# Nanobody design against an ABM domain-containing protein

The target is an ABM domain-containing protein from Comamonadaceae.

Target sequence: MRAVMVRYRVKPEMAAENERLVRAVYAELQAVKPAGLSYQTHKLADGVSFVHVAMYGDGVLESPLPGLTAFKAFTADIKARCDELPVTQELQPIGFFSSLS

Starting nanobody, numbered sequentially along the chain: QVQLQESGGGLVQAGGSLRLSCAVSGSTDNILSMDWYRQAPGKQRELVASLYSDGNTDYADSVKGRFTITRDNAKNTVYLQMNSLKPEDTAVYYCHAFTLIDDYIPGFRQYWGQGTQVTVSS

Computed backbone of the complex, before any changes:
Amino acid sequence: MRAVMVRYRVKPEMAAENERLVRAVYAELQAVKPAGLSYQTHKLADGVSFVHVAMYGDGVLESPLPGLTAFKAFTADIKARCDELPVTQELQPIGFFSSLS
Amino acid sequence: QVQLQESGGGLVQAGGSLRLSCAVSGSTDNILSMDWYRQAPGKQRELVASLYSDGNTDYADSVKGRFTITRDNAKNTVYLQMNSLKPEDTAVYYCHAFTLIDDYIPGFRQYWGQGTQVTVSS
């Protein structure tokens, strides 16, 4: 199992647009339902910083994200939206839990 | 991997011109933009100019109309033409590449050159 974190800060005037682009990625993920991906995005309390965490199961050879039309749209101009460019860090998974009831 | 090597910095009088060069080597397939940043003493590093992979450019307001970023694909070299230089343009200028990691795990990577000093005397 592999995991990555991406953190960046957008310009204040681009925060709504960045969120719109991210929400489109999640709409496409809900339609496609790719196997072997756990993905989450959070906006920090400052309203302009975002954190994405992706985790991939052991059988996943390639991420499904780059193939999504909405993900391509999200990444195309990400640099222009940012005051602090995205930094990617590979993570060592040490635990995962999720429950709905 | 991407390697970046700047050249062309130096001392120039106000109103003068200088052209910075950035030689680009290594794997260039996933470059989203090539950029110039600068850092003046006691200041944070700031974006000066960007050249996107589609050919579009963007400039900081402080340099618009004076600076031009271009690329020579045959030489794998990115240039910053700096005209009408002012003392406030004095800084270390850094070549920068912003790339998409496009293999197993998607993400972003930045590459930096060593920097070249530009000094504009009044």

All structures and binding effects here are computed estimates that only experiments could confirm.

## 1. What does Q110F do in CDR3?

The binder's Gln110 rests against target Leu85. With phenylalanine there, predicted affinity is about the same, and the starting design remains the incumbent. The nanobody adopts a different pose, with Phe110 against target Tyr56, Val60, Leu61 and Glu62, so this says little about how a ring would suit the original site.

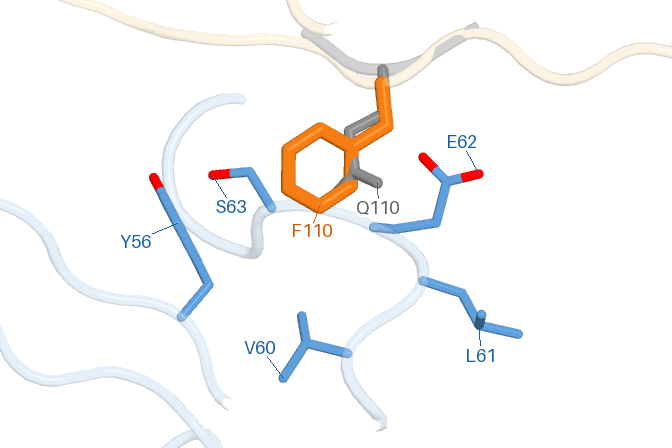
Q110F near target Tyr56, Val60, Leu61 and Glu62, with the old binder laid onto the new pose (old side chain gray, new orange, target blue). The close-ups each come from a single predicted structure, whose polar contacts are dashed; only those that persist from model to model count as bonds in the text.

## 2. How do F98I and P106R fare together?

In CDR3, Phe98 contacts target Ile78, Lys79, Leu85 and Pro86, while Pro106 lies against target Tyr56, Ser63, Leu65, Pro66 and Phe71. Predicted affinity decreases sharply, and the variant is dropped. No reliable pose emerges. Trading a compact, rigid proline for a long, charged arginine may disrupt a largely nonpolar contact, but Ile98 could also be responsible.

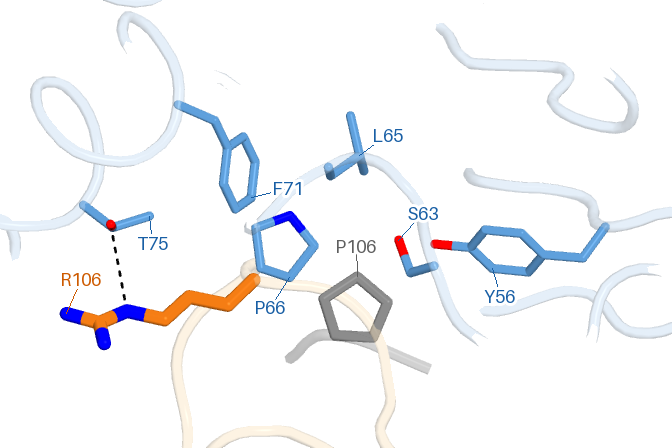
P106R with target Tyr56, Ser63, Leu65, Pro66 and Phe71.

## 3. What follows from F108H?

Phe108 in CDR3 sits among target Val6, Thr75, Ile78 and Pro86, and its backbone hydrogen-bonds to target Thr88. The replacement is predicted to impair binding and is not kept. The variant cannot be placed with confidence. Histidine is smaller and more polar, and probably suits this hydrophobic patch less well.

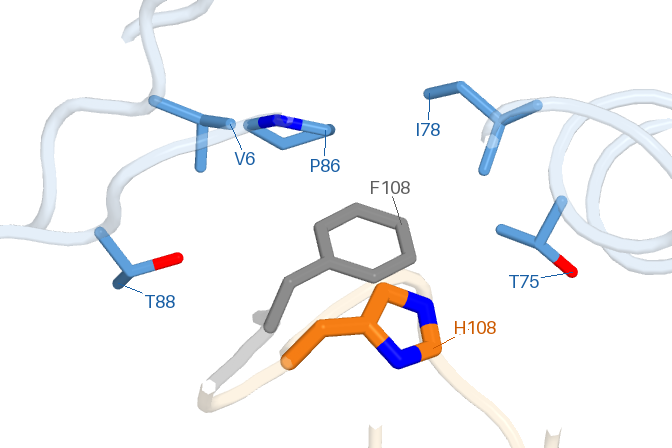
F108H laid onto the earlier design's pose, with target Val6, Thr75, Ile78, Pro86 and Thr88.

## 4. What is the effect of D54S with Y104R?

Asp54 in CDR2 has no steady target contact. Tyr104 in CDR3 touches target Arg2 and Leu61 and forms a backbone hydrogen bond with target Ser63. Predicted affinity increases, making this variant the incumbent.

Ser54 grazes target Asp77, and Arg104 keeps the backbone bond despite lying near the like-charged target Arg2. The binder's Tyr52 gains contact with target Ala80 and Phe108 adds a backbone bond to target Thr88, while Pro106 leaves target Tyr56 and Leu65. Removing a negative charge near Asp77 may help, though neither replacement is tested alone.

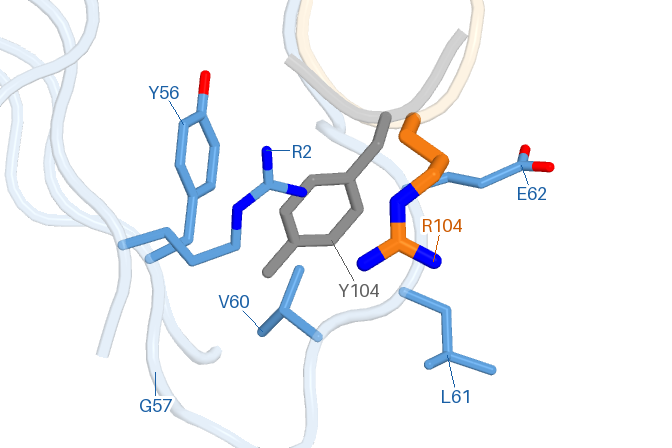
Y104R with target Arg2, Tyr56, Gly57, Val60, Leu61 and Glu62.

## 5. How do D35E, I105V and F108T combine?

Asp35 in CDR1 forms a salt bridge with target Lys79. In CDR3, Ile105 contacts target Val4 and Tyr56, and Phe108 occupies its hydrophobic patch. Predicted affinity is far lower, so the incumbent stands.

Glu35 preserves the salt bridge, but Val105 no longer reaches Tyr56. Thr108 hydrogen-bonds to the backbone of target Pro86 while giving up target Val6, Thr75 and Ile78. Lost nonpolar packing is a likely cause, in line with F108H, although the replacements' separate effects are unknown.

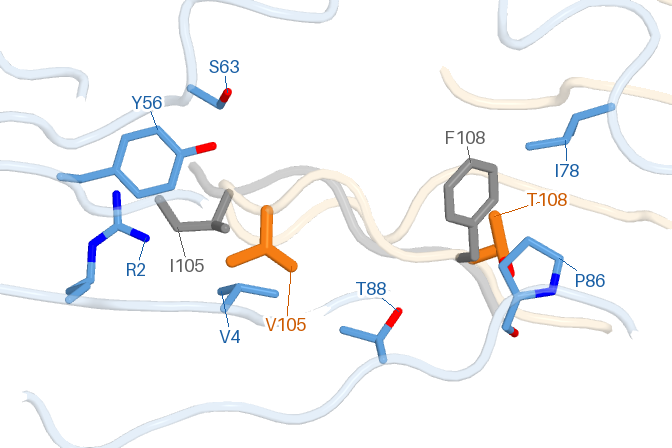
F108T and I105V with target Val4, Tyr56, Ile78, Pro86 and Thr88.

## 6. What happens with L100V?

Leu100 in CDR3 leans on target Phe71 and Thr75. This replacement is predicted to impair binding severely and is set aside. Val100 makes no steady target contact, and Phe108 loses a backbone bond to target Thr88. Valine seems too short to reach the helix, and its branching next to the backbone may also disturb the loop.

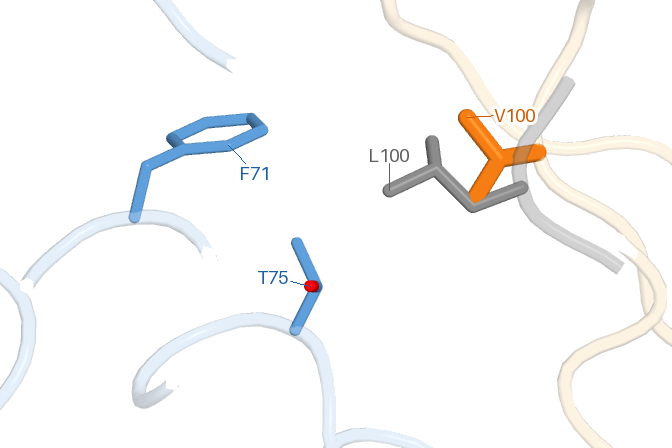
L100V with target Phe71 and Thr75.

## 7. What does S33W do in CDR1?

The binder's Ser33 only brushes target Lys79. Predicted affinity decreases with tryptophan, and serine stays. Trp33 contacts target Lys79 and Leu85, but the binder's Asp35 and Phe98 both lose packing against Lys79, and Phe98 also leaves target Ile78. The large ring appears to crowd its neighbors, offsetting the contacts it adds.

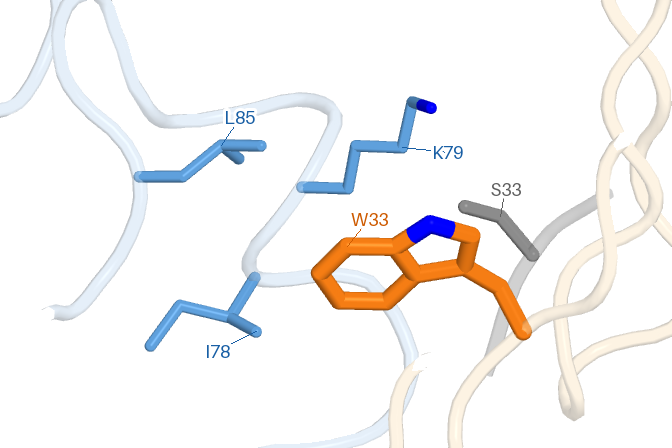
S33W with target Ile78, Lys79 and Leu85.

## 8. How does the pair L100A and R104W perform?

The binder's Leu100 contacts target Phe71 and Thr75, while Arg104 lies near target Arg2 and bonds to the backbone of target Ser63. Predicted affinity is lower, and neither replacement is carried forward.

Ala100 has no steady target contact, and Trp104 rests on Arg2 without the Ser63 bond. Either loss could matter. The decline is milder than with L100V although alanine is smaller, so length at position 100 is probably not the whole explanation.

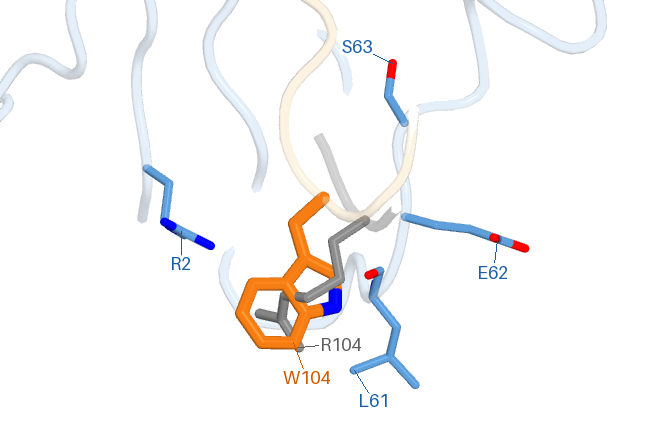
R104W with target Arg2, Leu61, Glu62 and Ser63.

## 9. What comes of Q110E?

Gln110 in CDR3 still lies against target Leu85. Glutamate, similar in shape but negatively charged, is predicted to improve binding, and the variant becomes the incumbent. Glu110 only grazes Leu85. The binder's Pro106 regains target Tyr56, while Phe108 loses a backbone bond to target Thr88. These contacts do not explain the gain.

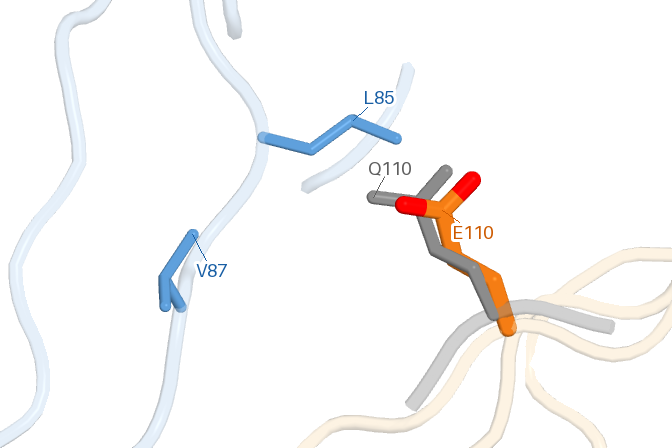
Q110E with target Leu85 and Val87.

## 10. What does the charge reversal D103R do?

Asp103 in CDR3 makes only glancing contact with target Ser63. Predicted affinity is essentially unchanged, and the incumbent stays. Arg103 lies against target Glu62 but forms no salt bridge, so opposite charges in proximity seem insufficient here.

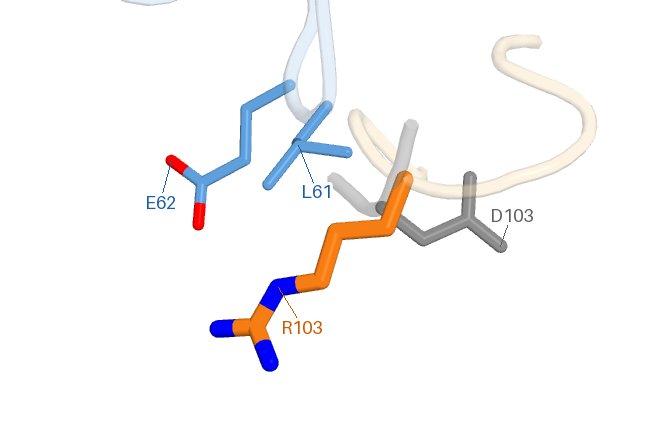
D103R with target Leu61 and Glu62.

## 11. How do S54R and N56I act in CDR2?

In the incumbent, Ser54 and Asn56 both hydrogen-bond to target Asp77. Predicted affinity decreases, so both are retained. Arg54 contacts target Ala76 and forms a salt bridge with Asp77, while Ile56 has no steady target contact. An exposed salt bridge may be a poor trade for short polar contacts, or isoleucine may fit the loop badly.

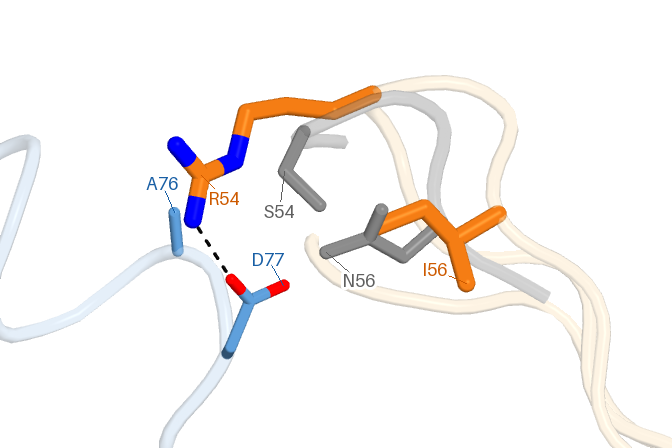
S54R and N56I with target Ala76 and Asp77.

## 12. What results from L32S, Y52F and S53W?

Leu32 in CDR1 touches target Thr75. In CDR2, Tyr52 contacts target Lys79 and Ala80, and Ser53 skims target Ala76. Predicted affinity is much lower, and the variant is discarded. It yields no dependable pose. Tryptophan may be too bulky so near the helix, but losing the leucine or the tyrosine hydroxyl could matter too.

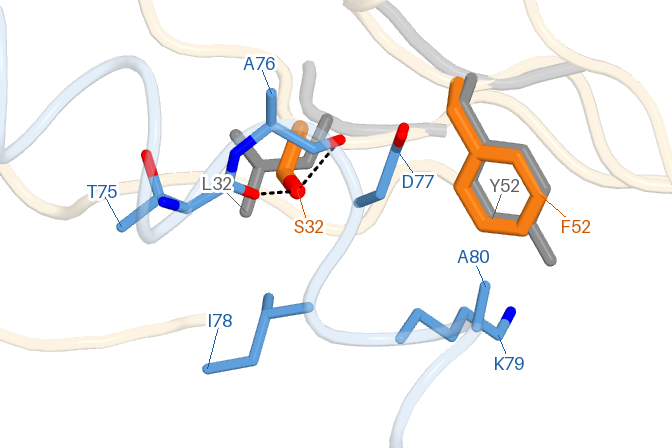
Y52F and L32S with target residues Thr75 through Ala80.

## 13. What do S53G, D102G and D103R do together?

Ser53 in CDR2 lightly touches target Ala76. In CDR3, Asp102 rests on target Pro66 and Asp103 grazes target Ser63. Predicted affinity is higher, and all three replacements pass into a new incumbent.

Neither glycine has a steady target contact, and the binder's Pro106 leaves target Tyr56. Arg103 lies against target Glu62 and now forms a backbone hydrogen bond with Ser63. Since D103R alone was neutral, the gain probably depends on one or both glycines, whose flexibility may let the loops settle.

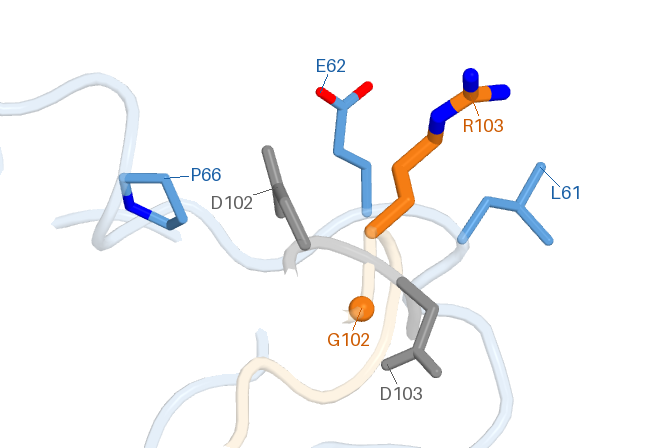
D103R and D102G with target Leu61, Glu62 and Pro66.

## 14. What is the effect of F98L?

Phe98 in CDR3 contacts target Lys79, Leu85 and Pro86. Predicted affinity increases, and this variant takes over as the incumbent.

Leu98 keeps Lys79 and Pro86 but releases Leu85, and the binder's Leu100 leaves target Thr75. Meanwhile, Ser33 packs against target Lys79, Tyr52 meets target Asp77, and Gly53 forms a backbone hydrogen bond with target Ala76. A smaller hydrophobic side chain may let CDR1 and CDR2 approach the helix. Isoleucine was tried only alongside P106R, so it cannot be compared directly.

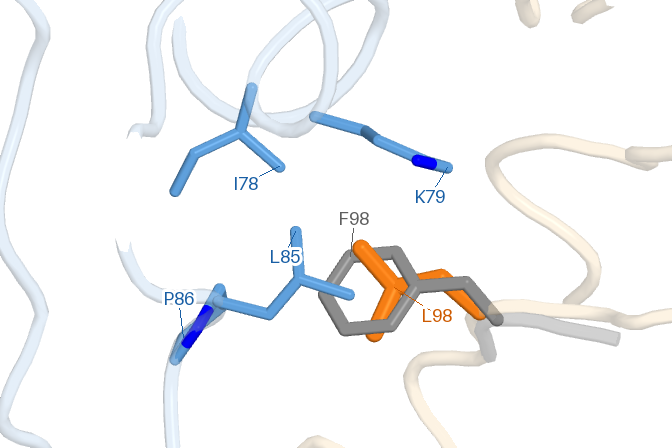
F98L with target Ile78, Lys79, Leu85 and Pro86.

## 15. What does the polar replacement I105T do?

Ile105 in CDR3 lies against target Arg2, Val4 and Tyr56. Predicted affinity holds about level, and isoleucine stays. Thr105 keeps Val4 and Tyr56 and hydrogen-bonds to Arg2. The binder's Arg104 also engages Arg2 but loses its bond to the backbone of target Val60. The gains and losses seem to cancel.

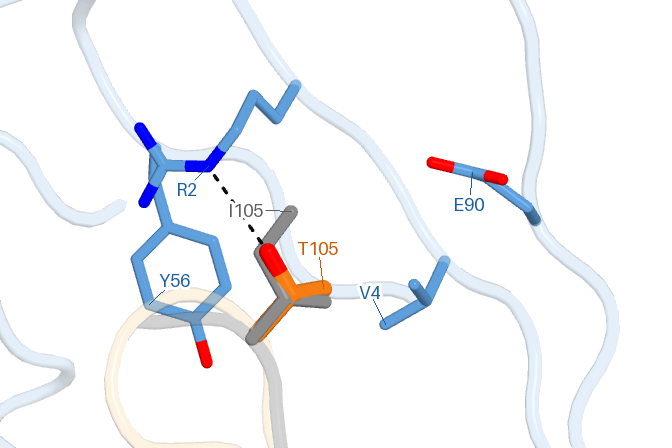
I105T with target Arg2, Val4, Tyr56 and Glu90.

## 16. What happens with G107A?

Gly107 in CDR3 makes faint contact with target Thr88. The replacement has no clear effect on predicted affinity and is not adopted. Ala107 sits more fully against Thr88, suggesting room for a methyl group but little reward for it.

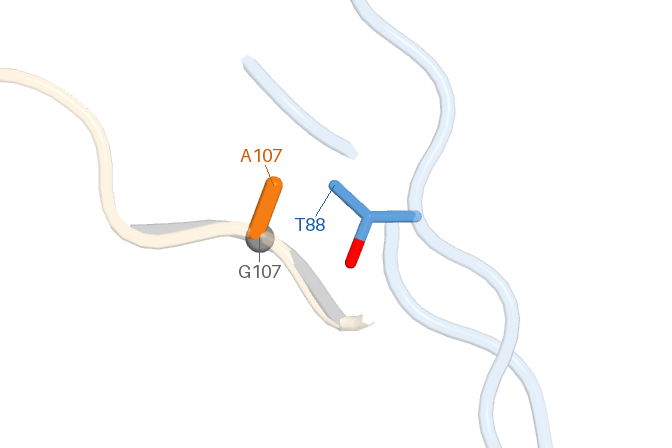
G107A with target Thr88.

## 17. How does I105L compare?

Leucine rearranges the branching of the binder's Ile105, which touches target Arg2, Val4 and Tyr56. Predicted affinity stays much the same, as does the incumbent. Leu105 keeps those contacts and reaches target Glu90, but the binder's Asp35 loses its salt bridge with target Lys79, and Leu98 leaves target Pro86. The extra reach may be offset elsewhere.

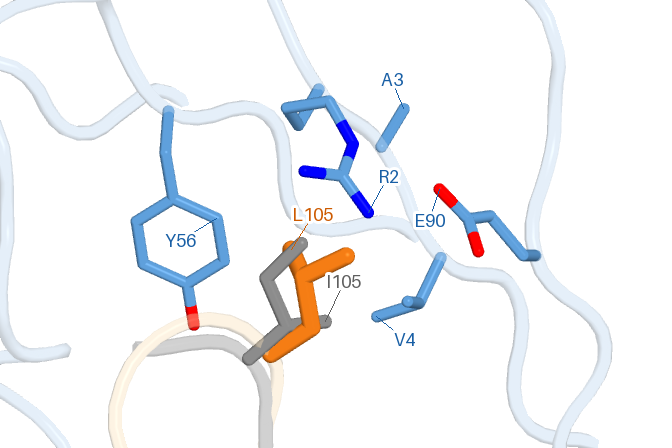
I105L with target Arg2, Val4, Tyr56 and Glu90.

## 18. What follows from L32V?

Leu32 in CDR1 rests on target Thr75. With valine, predicted affinity is comparable, and the incumbent is kept. Val32 only brushes target Thr75, Ala76 and Ile78, and the binder's Leu98 loses contact with target Lys79. Close packing at position 32 apparently contributes little.

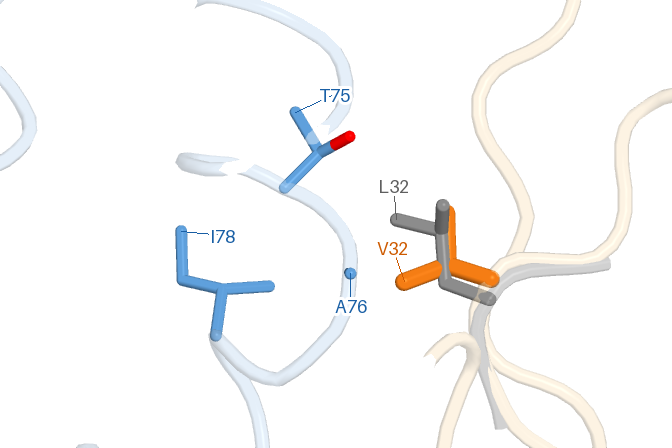
L32V with target Thr75, Ala76 and Ile78.

## 19. How do N56G, I105T and G107A combine?

The binder's Asn56 hydrogen-bonds to target Asp77, Ile105 contacts target Arg2, Val4 and Tyr56, and Gly107 skims target Thr88. Predicted affinity shows no clear change, leaving the incumbent in place.

Thr105 and Ala107 repeat the contacts they made singly. Gly56 has no steady target contact, the binder's Tyr52 leaves Asp77, and Asp35 loses its salt bridge with target Lys79. The Asn56 bond thus looks dispensable, so its loss alone may not explain variant 11.

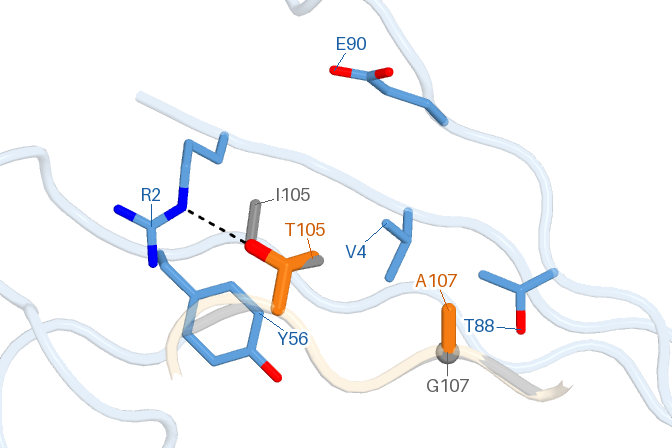
I105T and G107A with target Arg2, Val4, Tyr56, Thr88 and Glu90.

## What this target wants from a binder

The best design is variant 14, carrying S53G, D54S, F98L, D102G, D103R, Y104R and Q110E. Its interface is modelled with confidence, and its predicted affinity is far higher than the starting design's.

Final sequence: QVQLQESGGGLVQAGGSLRLSCAVSGSTDNILSMDWYRQAPGKQRELVASLYGSGNTDYADSVKGRFTITRDNAKNTVYLQMNSLKPEDTAVYYCHALTLIGRRIPGFREYWGQGTQVTVSS

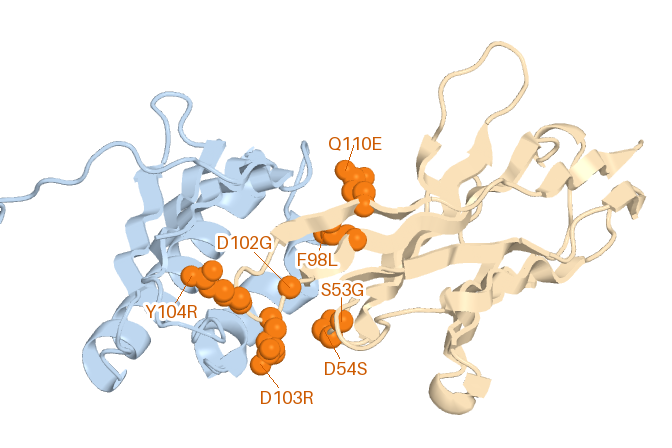
The whole final complex, with the target pale blue, the binder pale orange and side chains that differ from the start as orange spheres.

The predictions favor a hydrophobic CDR3 core: Phe108 against target Val6, Ile78 and Pro86, Leu100 against target Phe71, and Leu98 against target Lys79 and Pro86. Pro106 on target Ser63 and Pro66 is also worth keeping, though it was never replaced alone. Nearby, Arg103 and Arg104 hold target Ser63 through backbone bonds, with a flexible Gly102 before them.

Along the target helix, the predictions favor small residues at binder positions 33, 53 and 54. Ser33, Asp35, Tyr52 and framework Tyr37 surround target Lys79, Gly53 bonds to the backbone of target Ala76, and Ser54 and Asn56 bond to target Asp77. Glutamate is preferred at binder position 110, for unclear reasons. Positions 32, 56, 105 and 107 tolerate some modest replacements.

The predictions argue against shortening Leu100, putting smaller polar residues at position 108, and adding bulk beside the helix, where an extra contact can cost the neighboring residues theirs.